Minibinder variants against ribosomal-protein-S18p-alanine acetyltransferase

The target is ribosomal-protein-S18p-alanine acetyltransferase from uncultured Candidatus Thioglobus sp.

Target sequence: MAIKFRKATDDDINALHQLDQLSDSEHHWKLDFFSKNKILLAVIDREIAGFLAYQLSDVVEILRISTHPVFHRQGVASALIEQLKQHTLPIWLEVRAGNGRAYGLYKKLNFKETGIRKKYYSDGEDAKIMLFK

Starting binder: SEEHAERQAEKFYRYLRSILGESADERLLQQAAERELAALRGERLPPTDEGAPPSPDSEWVFYEEDEQ

A model of the two together, with the target as the first chain:
């Protein structure tokens, strides 16, 4: 199945909020956060399979990636991240130190760990800082 | 605690400058530092993967300093 990409518009905000609610994350973004950020959509068979929220300046900062459970393990997150590399800018992100699955994905995509934000999350967990350059 | 927040914003500024190199846009770097400072003060929500503000005790540690 082919993955197609497009930028989110205001018409997508409610669908993105609903998709994020389906994720296994312990925390979900509030509706207004989707309108404040750039969001790239992955589309399979006219359905939103996942999204990547980011900020774009002289660097790309990945803020959140969610994949619809129906489309898990189909390379959706990897494909979204690969699209961001087309900006030819450094890409950085924060990931929970204990999130080995996400960490492994970023390592496969040639991100390197460049630092730690100690006690970053509300439960006291550190965030690993990862960079693609 | 205010000095702590300022130190962390300065560390973030230096991190961004290091990855962008000599052509870094000073105005964008200052804006990024100001956003980090505001987040640590609880004045606006940070751009995190969970949308929550960082802990006020949060501290940046960059490995490049350890590799010299």
């Amino acid at each position: 199945m082919a993955i197609k990409f497009r930028k989110a518009t205001d018409d997508d905000i409610n669908a993105l909020h609903q998709l994020d609610q389906l994720s296994d994350s312990e925390h979900h973004w509030k509706l207004d956060f989707f309108s404040k950020n750039k969001i790239l959509l992955a589309v399979i068979d006219r359905e939103i399979a996942g999204f990547l929220a980011y900020q774009l300046s002289d660097v790309v900062e990945i803020l959140r990636i969610s994949t619809h459970p129906v489309f898990h393990r189909q390379g959706v997150a990897s494909a979204l991240i690969e699209q961001l590399k087309q900006h030819t800018l450094p890409i950085w992100l924060e990931v929970r130190a204990g999130n080995g699955r996400a960490y492994g994905l970023y390592k496969k995509l040639n991100f390197k760990e460049t630092g730690i934000r100690k006690k970053y999350y509300s439960d006291g967990e550190d965030a690993k800082i990862m960079l693609f350059k | 605690s205010e000095e702590h927040a300022e130190r962390q914003a300065e560390k973030f500024y230096r991190y961004l400058r290091s990855i962008l190199g000599e052509s870094a846009d000073e105005r964008l770097l200052q804006q990024a530092a100001e956003r980090e400072l505001a987040a640590l003060r609880g004045e606006r929500l940070p751009p995190t993967d969970e949308g929550a503000p960082p802990s006020p005790d949060s501290e940046w540690v960059f490995y490049e300093e350890d590799e010299q």

All structures and binding outcomes here are computed predictions, not assay measurements.

1. E36D/E50D/S58I shortens two binder glutamates, helical E36 and loop E50, which form salt bridges with target R117 and R96 respectively. It also replaces loop S58, which hydrogen-bonds to the target's K118 backbone. By the model, this variant is far less likely to bind than the starting design, which remains the reference. No reliable pose emerges; shorter acids may miss their arginines, but the mutations cannot be separated.

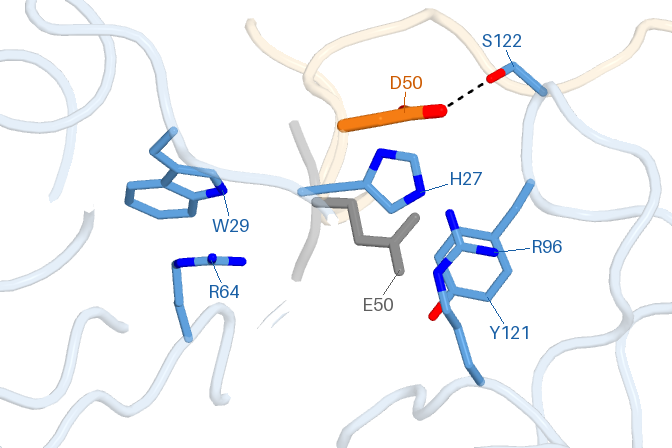
E50D near target H27, R96 and Y121, with the old side chain gray, the new one orange and target residues blue. Dashes in these pictures mark polar contacts in a single prediction; the text goes by what most predictions agree on, which may be fewer bonds.

2. S55Y replaces a loop serine that shares a backbone hydrogen bond with target Y120. The model rates binding less likely. The tyrosine lies against target K119, S122 and G124 and bonds to the S122 backbone, but the Y120 bond disappears, as does binder T48's bond to target W29. The ring probably displaces the loop.

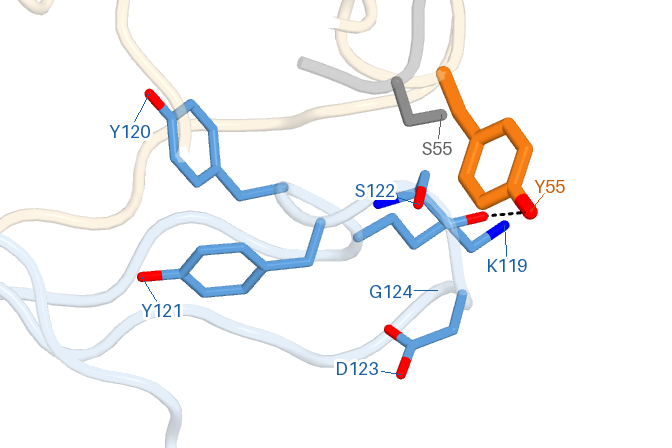
S55Y beside target K119, Y120, S122 and G124.

3. L20F/E50A enlarges a first-helix leucine resting on target D58, V59 and P90, and removes the glutamate touching target H27, R96 and Y121. Predicted binding becomes less likely. The binder cannot be placed with confidence, so crowding and a lost salt bridge are only possible causes.

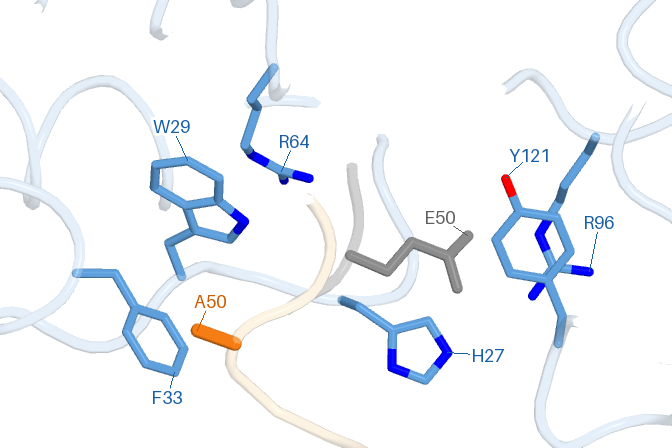
E50A overlaid on the reference pose, near target H27, R96 and Y121.

4. S58N/E59R alters a loop residue and the adjoining strand residue, both hydrogen-bonded to the target's K118 backbone. The variant is much less likely to bind, by the model, and has no dependable pose. An added positive charge may sit poorly beside target R117, K118 and K119.

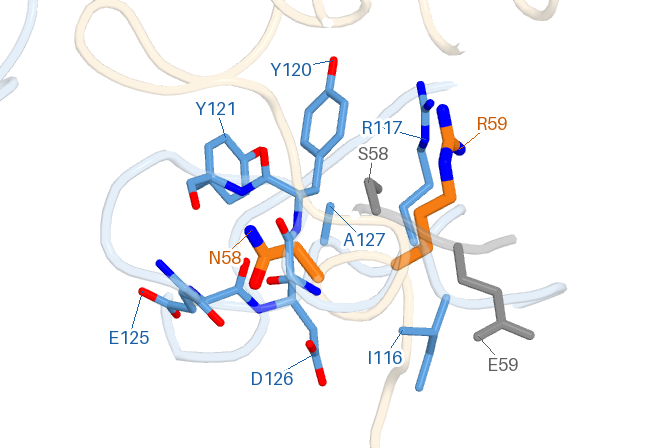
S58N/E59R overlaid on the reference pose, near target R117, K119 and Y120.

5. E36A/T48D/Y63D removes the acid paired with target R117, a loop threonine touching target W29 and Y120, and a strand tyrosine lying along target E113 to I116. The model finds binding far less likely and settles on no clear pose. One plausible cost is exchanging the tyrosine's packing and hydrogen bond for a like charge beside target E113.

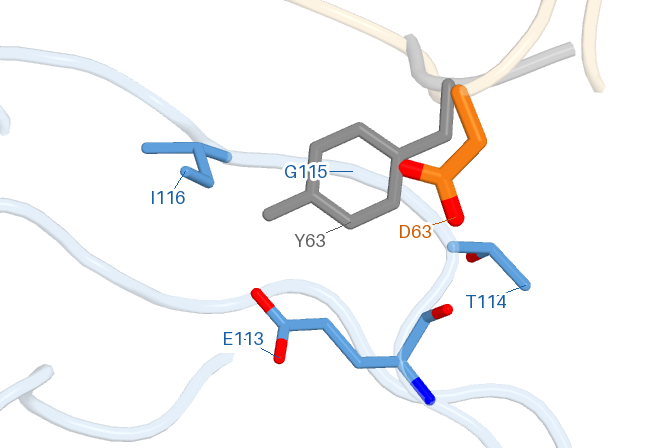
Y63D beside target E113, T114, G115 and I116.

6. I19H/L45I/F62L changes helical I19, which sits against target V59 and L131, along with loop L45 and strand F62, which graze target F33 and T114–G115 respectively. This variant is predicted to be less likely to bind. Its placement is uncertain, though polar histidine may suit the hydrophobic patch poorly.

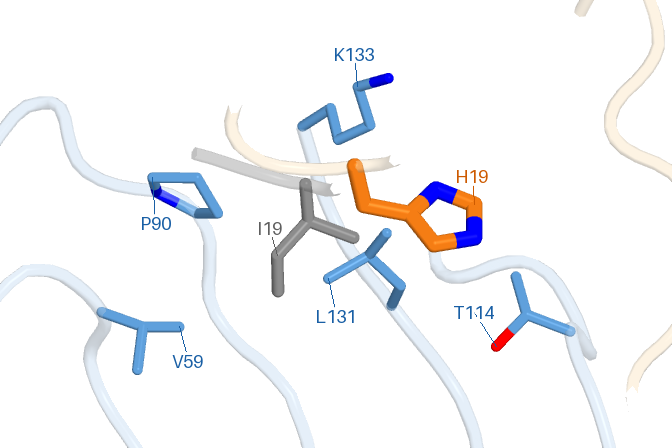
I19H near target V59, P90, L131 and K133.

7. D25H/P53F/Y63T replaces a loop acid near target D58, a loop proline without a lasting contact, and the tyrosine along target E113 to I116. Binding is much less likely, by the model, with no trustworthy pose. As in variant 5, losing the tyrosine ring is a suspect, but neither variant isolates it.

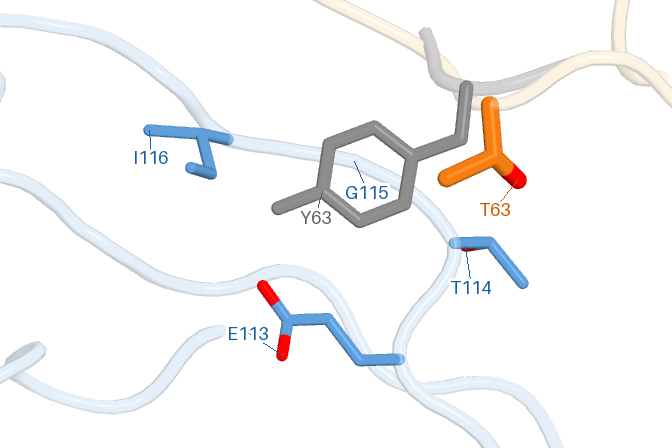
Y63T beside target E113 to I116.

8. E50Q/F62Q/E64Y neutralizes the partner of target R96 and changes lightly contacting F62 and loop E64, which has no regular partner. The model judges the variant less likely to bind. Without a firm pose, the lost salt bridge is a tentative explanation.

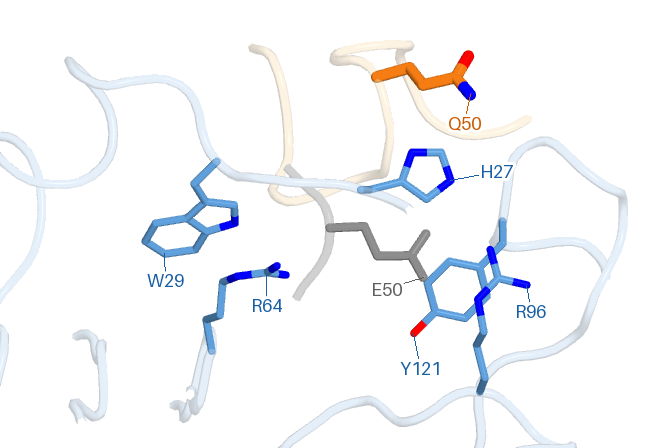
E50Q overlaid on the reference pose, near target H27, R96 and Y121.

9. S55N changes the loop serine whose backbone bonds to target Y120. The model rates binding more likely, and this variant becomes the reference. Asparagine keeps that bond and adds one to the target's K119 backbone, while binder P47 gains packing against target W29 and F33. A compact polar side chain seems to secure the loop where tyrosine disturbs it.

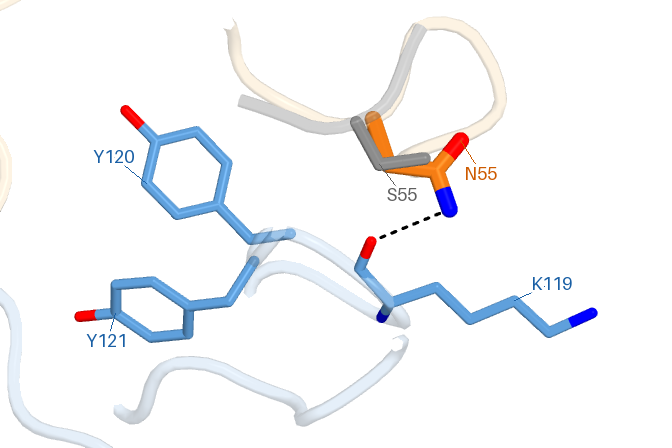
S55N beside target K119, Y120 and Y121.

10. D25N/N55S neutralizes the loop acid brushing target D58 and reverts the asparagine bonded to target K119 and Y120. Binding is predicted to be less likely. Binder N25 still only brushes its neighbor, whereas S55 lacks the K119 bond, the probable cause given variant 9.

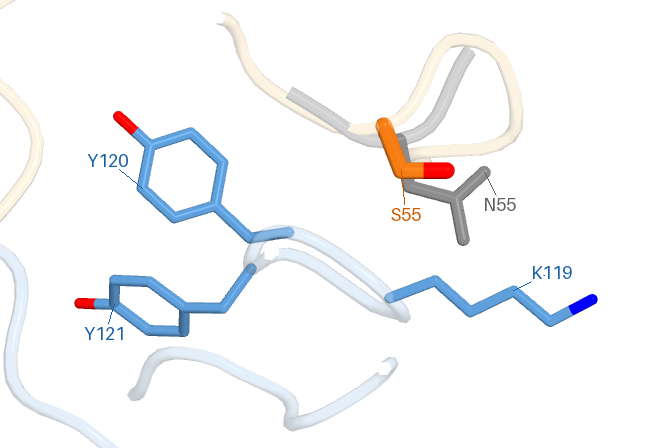
N55S beside target K119, Y120 and Y121.

11. L16F/E59K/E65Q alters a helical leucine grazing target W92, the strand glutamate backbone-paired with target K118, and a loop glutamate with no stable contact. By the model, the variant is far less likely to bind. No convincing pose results, but variant 4 also puts a positive charge at 59, suggesting repulsion by this basic stretch of the target.

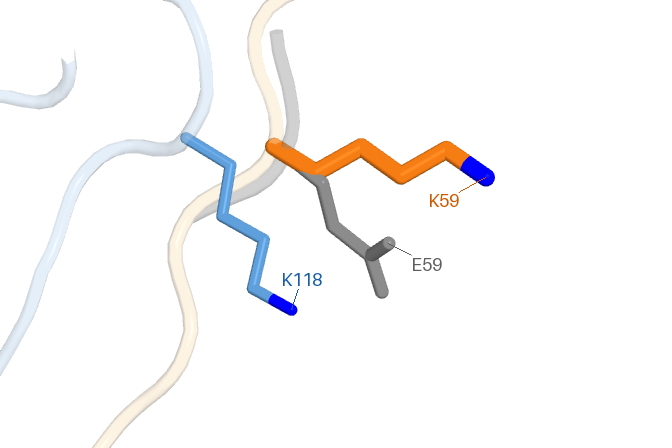
E59K beside target K118.

12. L20A/E64P trims the leucine on target D58, V59 and P90 and replaces the unengaged loop residue E64. This variant is more likely to bind, by the model, and both mutations enter the reference. A20 only skims the target, while binder L16 and I19 now pack against target W92. The smaller residue may let the helix settle, although proline could also contribute.

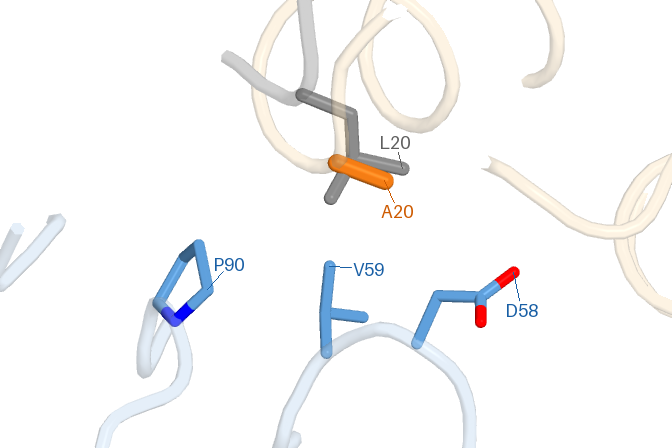
L20A near target D58, V59 and P90.

13. A20R/L40I changes the alanine skimming target D58 and V59 and a second-helix leucine grazing target R117. Modelled binding becomes less likely. R20 forms a salt bridge with target D58 and I40 changes little, but binder Y15, L16 and I19 all lose their packing on target W92. Bulk at 20 may cost the helix more than the new contacts repay.

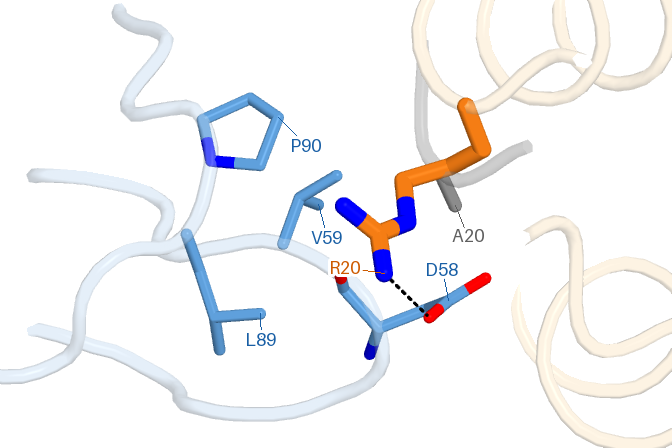
A20R near target D58, V59, L89 and P90.

14. G51W/P53H replaces a loop glycine lightly touching target K30 and F33 and a proline grazing target S122. The model considers this variant less likely to bind. W51 meets target H27, but binder P47 and T48 lose their backbone hydrogen bonds to target W29. Glycine and proline often set a loop's shape, so either mutation could distort it.

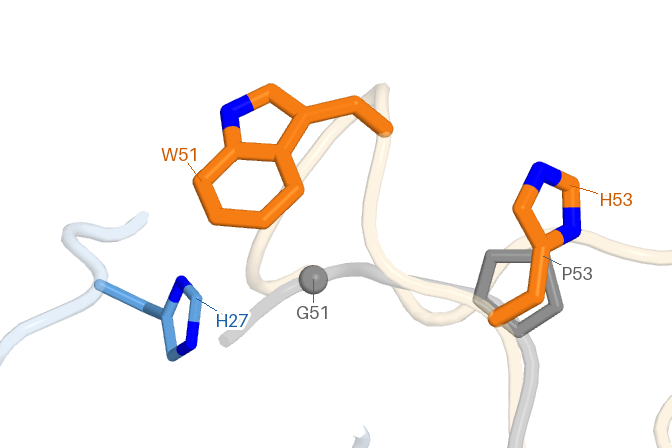
G51W/P53H near target H27, with the old binder overlaid on the new pose.

15. T48D changes only the threonine that makes a backbone hydrogen bond with target W29 and rests on target Y120. Binding is far less likely, by the model. The aspartate finds no lasting partner, and binder P47 loses its hold on target W29 and F33. In this loop arrangement, a charge seems poorly suited to the aromatic surroundings.

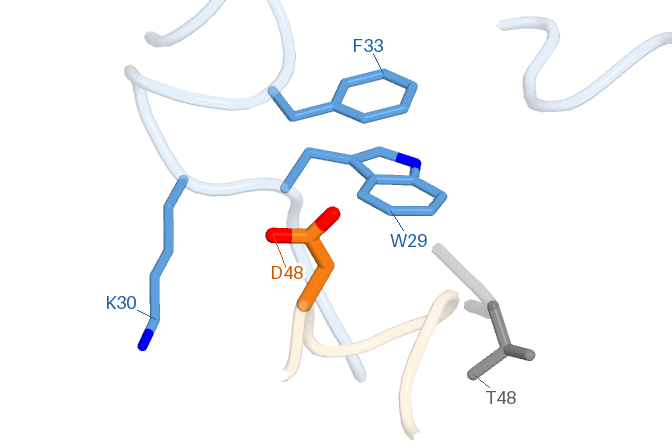
T48D near target W29, K30 and F33, with the old binder overlaid on the new pose.

16. E10N replaces a first-helix glutamate with no persistent target contact. The model finds it about as likely to bind as the reference, which is kept. Asparagine is equally unengaged, which probably explains the tie.

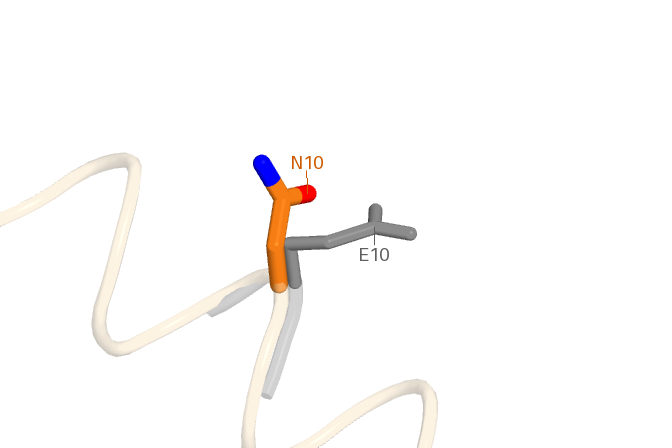
E10N, with no target residue close enough to draw.

17. D25N/N55W/W60I changes D25, now making a backbone hydrogen bond with target D58; N55, bonded to target K119 and Y120; and strand W60, nestled against target W92, R117 and I129. The variant is predicted to be much less likely to bind. N25 disengages, W55 makes only glancing contacts, and I60 retains just target R117. Lost hydrogen bonds and lost aromatic packing probably add up.

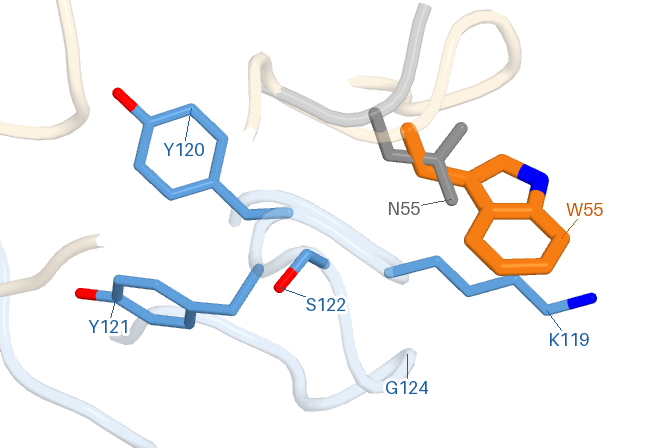
N55W beside target K119, Y120, S122 and G124.

18. E6R/T48D/E50P changes an unengaged helical glutamate, the threonine on target W29 and Y120, and the glutamate contacting target H27, R96, Y121 and S122. The model rates binding more likely, and all three mutations enter the reference. D48 now hydrogen-bonds with target R64, Y121 and the R96 backbone, despite lying near acidic target E94. P50 rests against target H27, H28 and W29, and binder D49 takes over the R96 salt bridge. R6 has no steady contact. Since T48D alone does badly, proline probably rearranges the loop so that the aspartate finds partners.

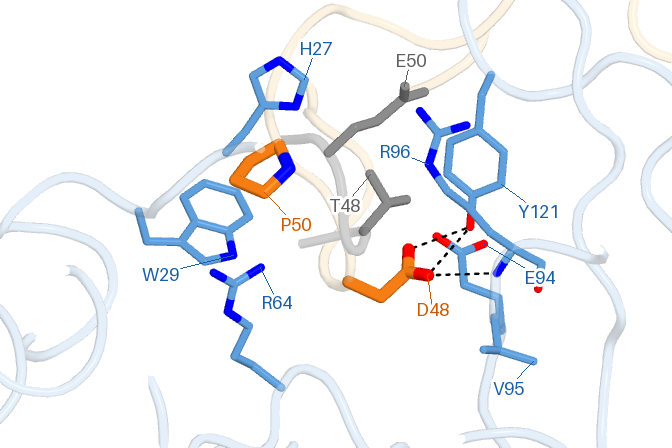
T48D/E50P near target H27, W29, R64, R96 and Y121, with the old binder overlaid on the new pose.

The best design is variant 18, carrying E6R/L20A/T48D/E50P/S55N/E64P. By the model, it is far more likely to bind than the starting design, and its interface is predicted with confidence.

Final binder: SEEHARRQAEKFYRYLRSIAGESADERLLQQAAERELAALRGERLPPDDPGAPPNPDSEWVFYPEDEQ

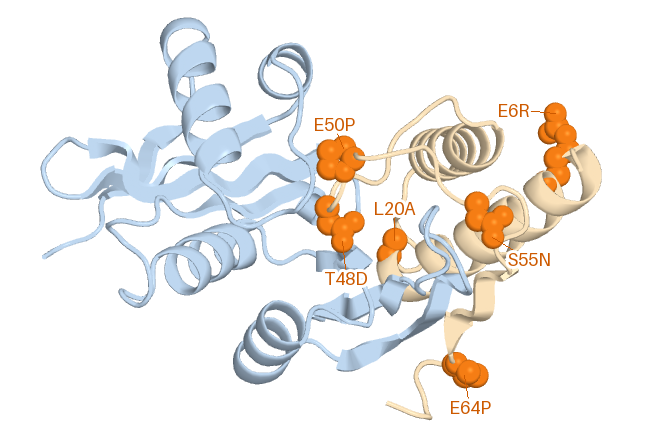
The final complex, with the target pale blue, the binder pale orange and side chains that differ from the start as orange spheres.

The predictions favor a binder that holds this target with a helix, a loop and a strand. On the first helix, aromatic and aliphatic F12, Y15, L16 and I19 cover target V59, W92, I129 and L131, and a small residue appears preferable at 20. From the second helix, acidic E36 pairs with target R117.

In the loop, the predictions favor an acid within reach of target R96, supplied either by E50 or by D49 when D48 and P50 come together. Position 55 does best with asparagine, which bonds to the target backbone. The binder's strand pairs through E59, V61 and Y63 with the backbone of target K118, I116 and T114, while W60 and Y63 supply aromatic packing.

The clearest things to avoid are a large ring at 55 and T48D on its own. Combined mutations also argue, less directly, against positive charge at 59, bulk at 20, replacing G51 and P53 together, and losing the rings at 60 and 63.